Client: The target is a VOC family protein from Pseudonocardia: MGPGASVDGNPLNVFAEVIYEDLPGALAWLPDAFGFVPGRLARNAEGTVIFAEMHVGSGTVLLRAPDGDRELNPLSLGGISQQLYVLVGDPDAHHGHAKAAGAQIVLEPTDMSFGARLYSARDLEAHLWTFGTYQVRAEPE

The starting nanobody, numbered sequentially, is: QVQLQESGGGLVQPGGSLRLSCAASGTTLSKHTIGWYRQAPGKERELVASITSRGGTLYAESVEGRFTISRDNVKNTLYLQMNSLKPEDTAMYYCRDYAEKSWGQGTQVTVSS

Predicted structure:
Amino acid sequence: MGPGASVDGNPLNVFAEVIYEDLPGALAWLPDAFGFVPGRLARNAEGTVIFAEMHVGSGTVLLRAPDGDRELNPLSLGGISQQLYVLVGDPDAHHGHAKAAGAQIVLEPTDMSFGARLYSARDLEAHLWTFGTYQVRAEPE
Amino acid sequence: QVQLQESGGGLVQPGGSLRLSCAASGTTLSKHTIGWYRQAPGKERELVASITSRGGTLYAESVEGRFTISRDNVKNTLYLQMNSLKPEDTAMYYCRDYAEKSWGQGTQVTVSS
Repeated sequence: MGPGASVDGNPLNVFAEVIYEDLPGALAWLPDAFGFVPGRLARNAEGTVIFAEMHVGSGTVLLRAPDGDRELNPLSLGGISQQLYVLVGDPDAHHGHAKAAGAQIVLEPTDMSFGARLYSARDLEAHLWTFGTYQVRAEPE
Repeated sequence: QVQLQESGGGLVQPGGSLRLSCAASGTTLSKHTIGWYRQAPGKERELVASITSRGGTLYAESVEGRFTISRDNVKNTLYLQMNSLKPEDTAMYYCRDYAEKSWGQGTQVTVSS
């Protein structure tokens, strides 16, 4: 059992890795549009950023440059096989900020039949993000 | 220092075409996600189209099928071909290099009936 395993109410130990062809662009855009906060970076020998931590509230997503021709963003893939959900306290305020920064809104802030308020947006490379009030359980009961 | 210079705007009738250019220096456009934005008077800036380093493109729904983004890596220049122009396309158009946090000065497009 490695560090960060979910034990005794500890934080989740699963982290999405999101592929960006333009990782420096993502590091500039995601804070501006979604309020994320960059963390530690890794660079190759040429000084190009190839990996980054991106803090998303109390959580973290990992950003990576593609490794080889099979790691694709949604535009190169022609679709998605995942999207990312982020718990936020105020989806309407978050939406307004994202829209003003140029995020492509695909679902306007909407009350869902299961009792959450959500909106969805594509980022600079068309990764799909949903921001909302749906509470995801941290641990099984 | 990064410089982005837009050109190609002008006055055109509805149904007409224009081609915008964004010439870049101090950055290599082929390594970045680069986009066209527009801002009409009294409105927020909005994304029109973007292109990634591997050539993936994203378009605003309002321009899909009418506008085409492309890039000439030799000339380090981004283009926006705008066909079937409508009055609601009237705006100042800007190019943006996300990695460099850079904007151009803009070029005006006016579609007048």

Consultant: Every structure and binding outcome here is predicted rather than measured.

Client: The first candidate combines T33H and T52H. The binder's T33 in CDR1 hydrogen-bonds to the target's D22 and E125; its T52 in CDR2 bonds to E21 and touches E125. Is predicted binding tightened or loosened?

Consultant: Greatly loosened, by the look of it, with no reliable pose. Histidines may be too bulky for this acidic patch, though neither can be blamed individually.

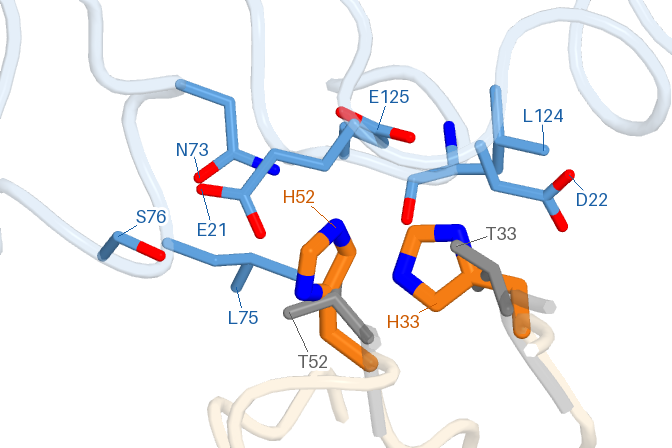
T33H and T52H near the target's E21, D22 and E125, with old side chains gray, new ones orange and target residues blue. Only one of the repeated predictions is pictured each time, with dashes for its possible hydrogen bonds; the text goes by what most predictions agree on, which may be fewer bonds.

Client: In CDR2, R54 touches the target's P66 and bonds through its backbone to E21, while L58 rests on the target's L75. Is the R54T, L58M variant predicted to bind more strongly?

Consultant: No, it appears comparable, so the start remains the running best. T54 hydrogen-bonds to the target's E21 and S76, and M58 reaches L75, Q104, R122 and A126. These gains may just offset losing the arginine.

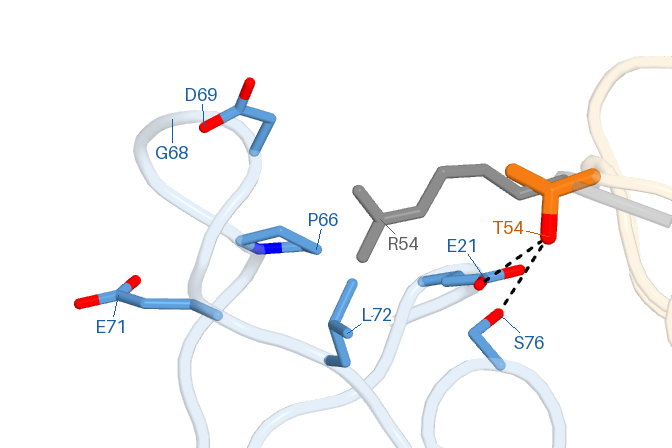
R54T beside the target's E21, P66 and S76.

Client: Is R54Y with Y98W expected to increase affinity? R54 lies against the target's E21, and Y98 in CDR3 against its G25, W29 and L124.

Consultant: No, a large decrease is expected, and the complex cannot be placed confidently. Either new ring might fit poorly.

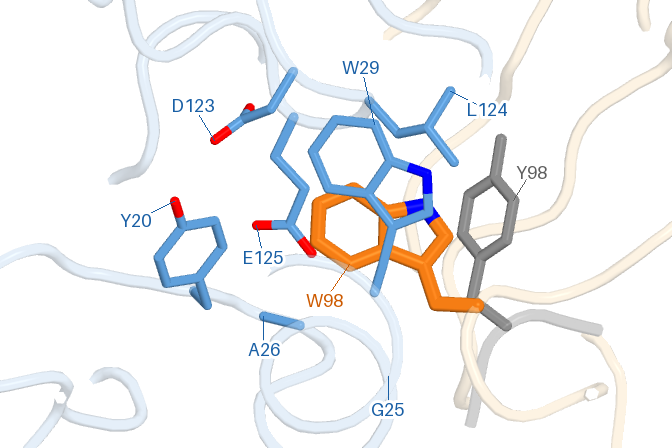
Y98W among the target's G25, W29 and L124.

Client: A99 in CDR3 touches the target's P24. I'm tempted to drop A99P from the panel. Would that mean missing a better binder?

Consultant: No, drop it; predicted binding declines sharply, leaving no dependable pose. Proline restricts the backbone and may distort the loop.

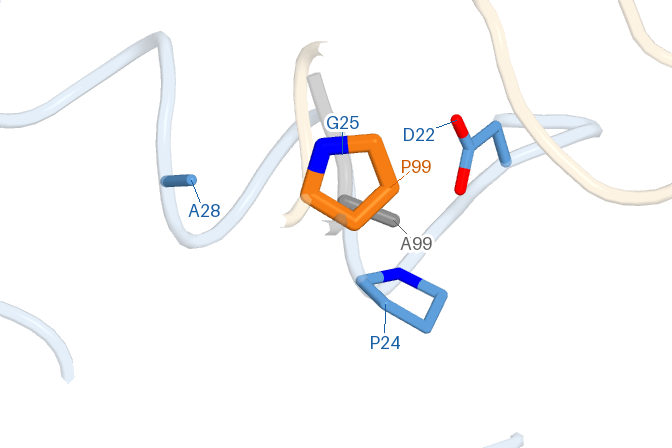
A99P near the target's P24, G25 and A28.

Client: How's binding affected by R54L alone, replacing the arginine that meets the target's E21 and P66?

Consultant: Very negatively, in the prediction, and no convincing complex forms. Leucine offers neither charge nor side-chain hydrogen bonds, which probably suits these acidic surroundings poorly.

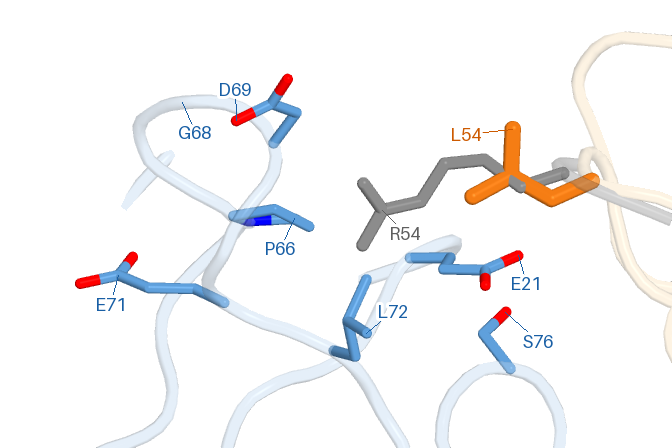
R54L near the target's E21, D69 and E71.

Client: Now R54T comes with L58Y, changing the residues that touch the target's E21 and L75. Tightened or loosened?

Consultant: Much loosened, the prediction suggests, with the pose uncertain. R54T was tolerated alongside methionine, so tyrosine looks the poorer choice at 58, perhaps because its ring is rigid.

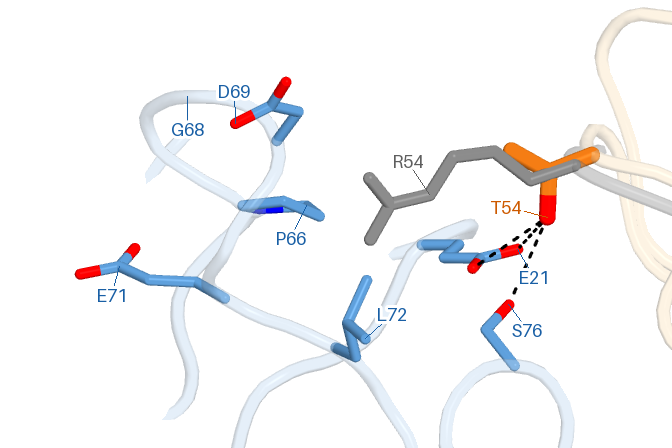
R54T near the target's E21, P66 and S76.

Client: H32 in CDR1 leans on the target's D22, and R54 on its E21. Is the H32N, R54K variant predicted to bind more strongly?

Consultant: No, it appears to bind far more weakly, without a trustworthy pose. Keeping a positive charge at 54 is not enough here, although H32N could be responsible.

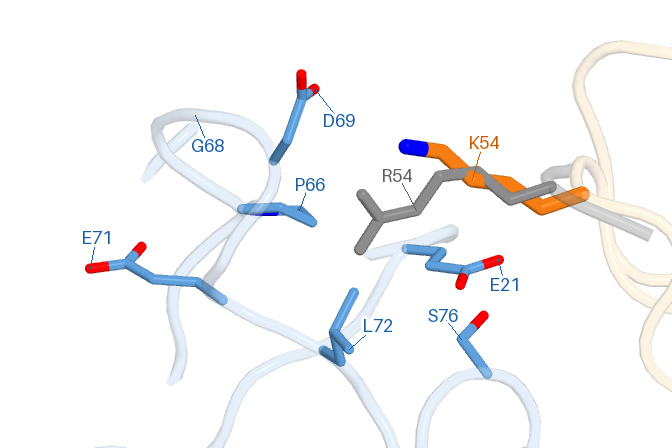
R54K near the target's E21, D69 and E71.

Client: Is Y98A expected to increase affinity? It removes the ring that meets the target's G25, W29 and L124.

Consultant: No, a decrease is expected, and the binder has no settled position. Alanine probably leaves that largely hydrophobic patch uncovered.

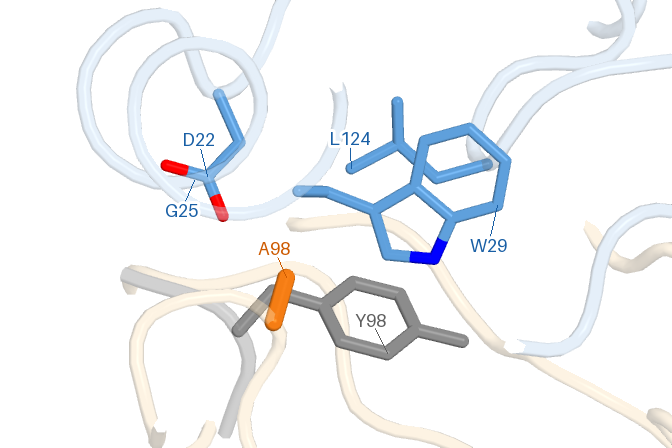
Y98A facing the target's G25, W29 and L124.

Client: Y98F changes the same contact with the target's W29 and its neighbours, removing only the hydroxyl. Would dropping it mean missing a better binder?

Consultant: No, predicted binding declines, again with an uncertain pose. The hydroxyl seems to matter too, though the contacts don't show why.

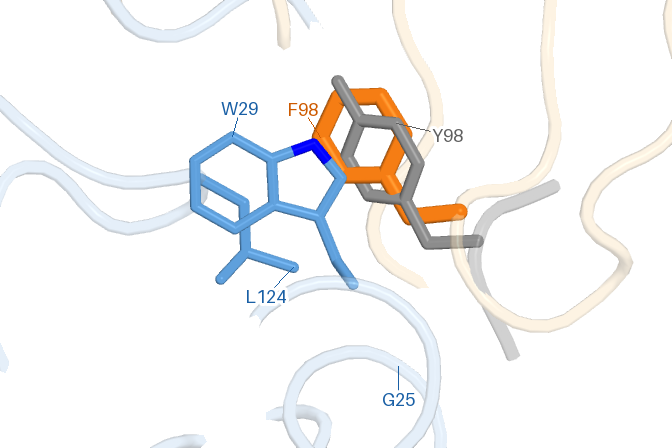
Y98F beside the target's G25, W29 and L124.

Client: S50 in CDR2 only grazes the target's L124. How's binding affected by S50R?

Consultant: Very positively, according to the prediction, making this the running best. R50 lies against the target's L124 and hydrogen-bonds to its G102 backbone. The binder's T33 also gains contact with L124, and its L58 with Q104. Arginine probably spans a gap that serine left open.

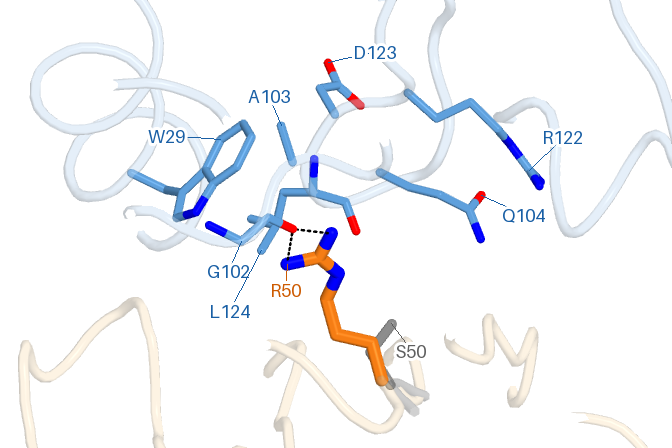
S50R near the target's G102, D123 and L124.

Client: With S50R carried forward, A99P again replaces the alanine touching the target's P24. Tightened or loosened?

Consultant: Greatly loosened, as modelled. P99 touches the target's A28 instead, and the binder's K101 loses that contact. The binder's H32 gains a hydrogen bond to D22, apparently too little to compensate for a disturbed CDR3.

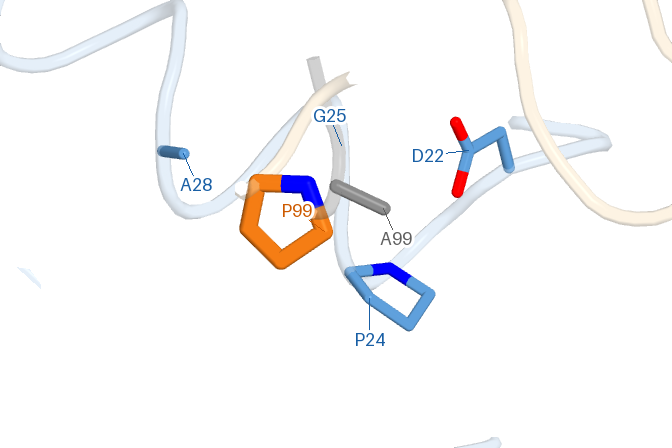
A99P beside the target's P24 and A28.

Client: L58 now rests on the target's Q104 and A126, and A99 on its P24. Is the L58Q, A99P variant predicted to bind more strongly?

Consultant: No, it appears weaker than the running best. Q58 touches the target's L75 and bonds to its D123 backbone, while P99 meets P24 and G25. The binder's H32 gains a bond to D22, and its T33 loses one to E125. The decline is smaller than with A99P alone, hinting that glutamine helps.

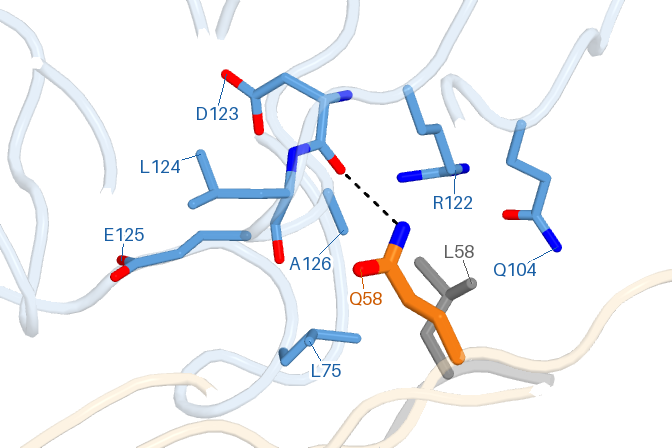
L58Q near the target's L75, D123 and A126.

Client: T33 bonds to the target's D22 and E125 and touches its L124. Is T33S expected to increase affinity?

Consultant: No, a steep decrease is expected, with no credible pose. Serine keeps the hydroxyl, so threonine's methyl group probably matters for packing or loop shape.

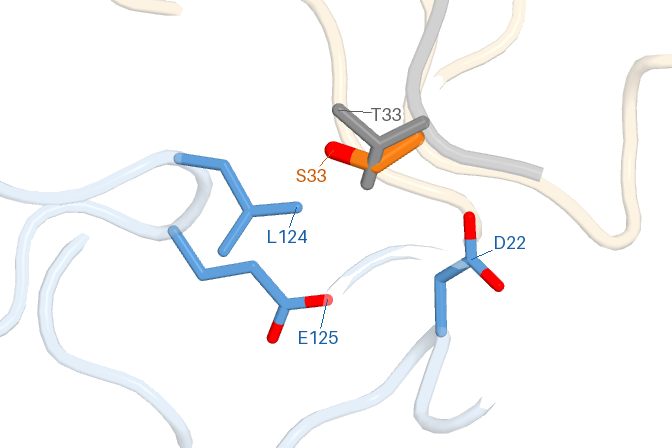
T33S near the target's D22, L124 and E125.

Client: T57 in CDR2 hardly reaches the target's L75. If I drop T57Y, am I missing a better binder?

Consultant: No, predicted binding declines. Tyrosine makes the same marginal contact, so the interface doesn't explain the loss.

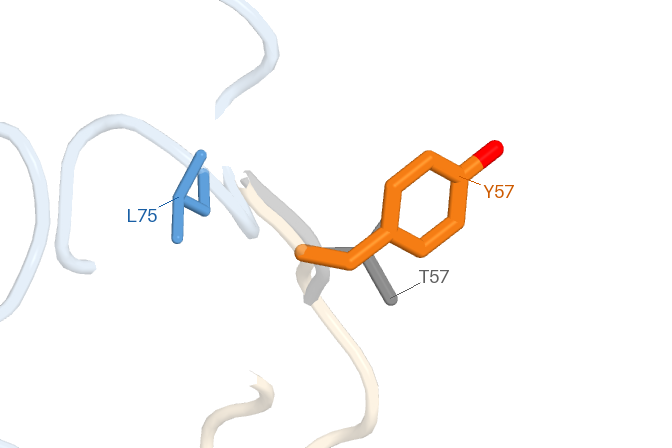
T57Y near the target's L75.

Client: How's binding affected by T57R with Y98F? T57 skims the target's L75, and Y98 covers its G25, W29 and L124.

Consultant: Very negatively, as computed. R57 still only skims L75, and F98 loses G25. The binder's R50 loses its bond to G102, its K101 leaves A28, and its D97 approaches the target's like-charged D22. The interface seems to shift unfavourably, and either mutation may contribute.

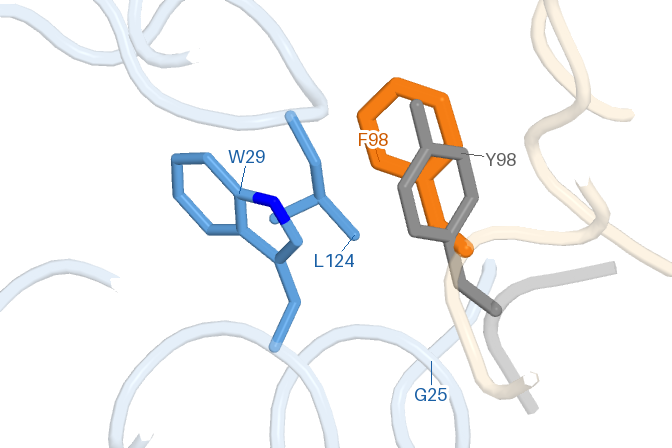
Y98F against the target's G25, W29 and L124.

Client: H32 touches the target's D22, and A99 its P24. With H32N and A99S, is binding tightened or loosened?

Consultant: Loosened considerably, the prediction suggests, and no firm pose emerges. Both mutations may weaken close packing, but their effects can't be separated.

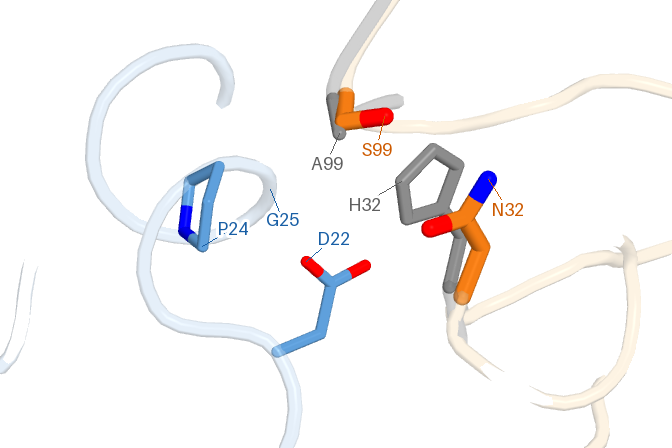
H32N and A99S near the target's D22, P24 and G25.

Client: L58 lies on the target's Q104 and A126, and R96 in CDR3 forms a salt bridge with its D32. Is the L58Q, R96Y variant predicted to bind more strongly?

Consultant: Yes, it appears to, and both mutations join the running best. Q58 touches the target's L75 and A126 and bonds to its D123 backbone. Y96 makes no lasting target contact, but the binder's K101 takes over the bridge to D32. Its T52 gains packing on E125 as T33 loses its bond there. The new backbone bond and replacement bridge may explain the gain, though neither mutation is tested alone.

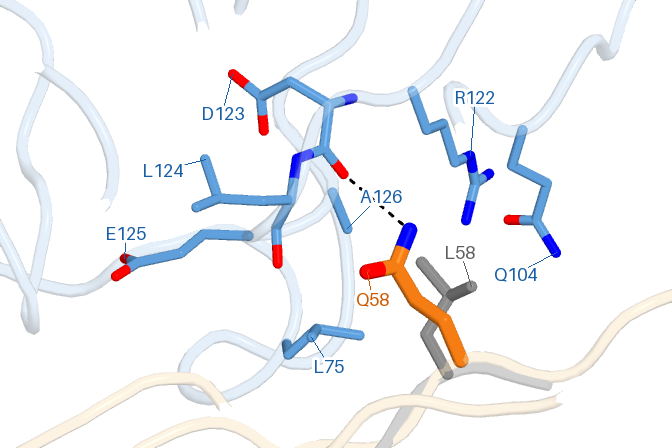
L58Q beside the target's L75, D123 and A126.

Client: Which design is best overall?

Consultant: The one carrying S50R, L58Q and R96Y, which has a confidently modelled interface and is predicted to bind far better than the start: QVQLQESGGGLVQPGGSLRLSCAASGTTLSKHTIGWYRQAPGKERELVARITSRGGTQYAESVEGRFTISRDNVKNTLYLQMNSLKPEDTAMYYCYDYAEKSWGQGTQVTVSS

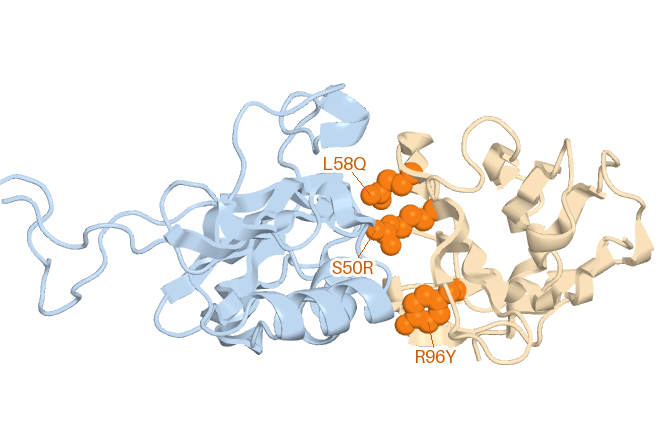
The whole final complex, target pale blue and binder pale orange, with side chains that differ from the start as orange spheres.

Client: So what does this target want from a binder?

Consultant: The predictions favor long polar side chains that reach its backbone. The clearest is arginine at binder position 50, which finally bonds to the target's G102, D123 and L124. Glutamine at 58 appears to add to this, and the binder's Y37 and Y59 bond to the backbone at A101 and Q104.

Around the target's acidic E21 and D22, they favor keeping the binder's H32, T33, T52 and S53, with arginine at 54, or possibly threonine alongside M58. In CDR3, they favor tyrosine at 98 against the target's W29 and L124, alanine at 99 against its P24, and a positive partner for its D32, which K101 can supply.

They disfavor serine at 33, leucine at 54, tyrosine at 57, alanine or phenylalanine at 98, and proline at 99. Larger rings at 33, 52, 58 and 98 also look risky, though those appear only in paired mutations.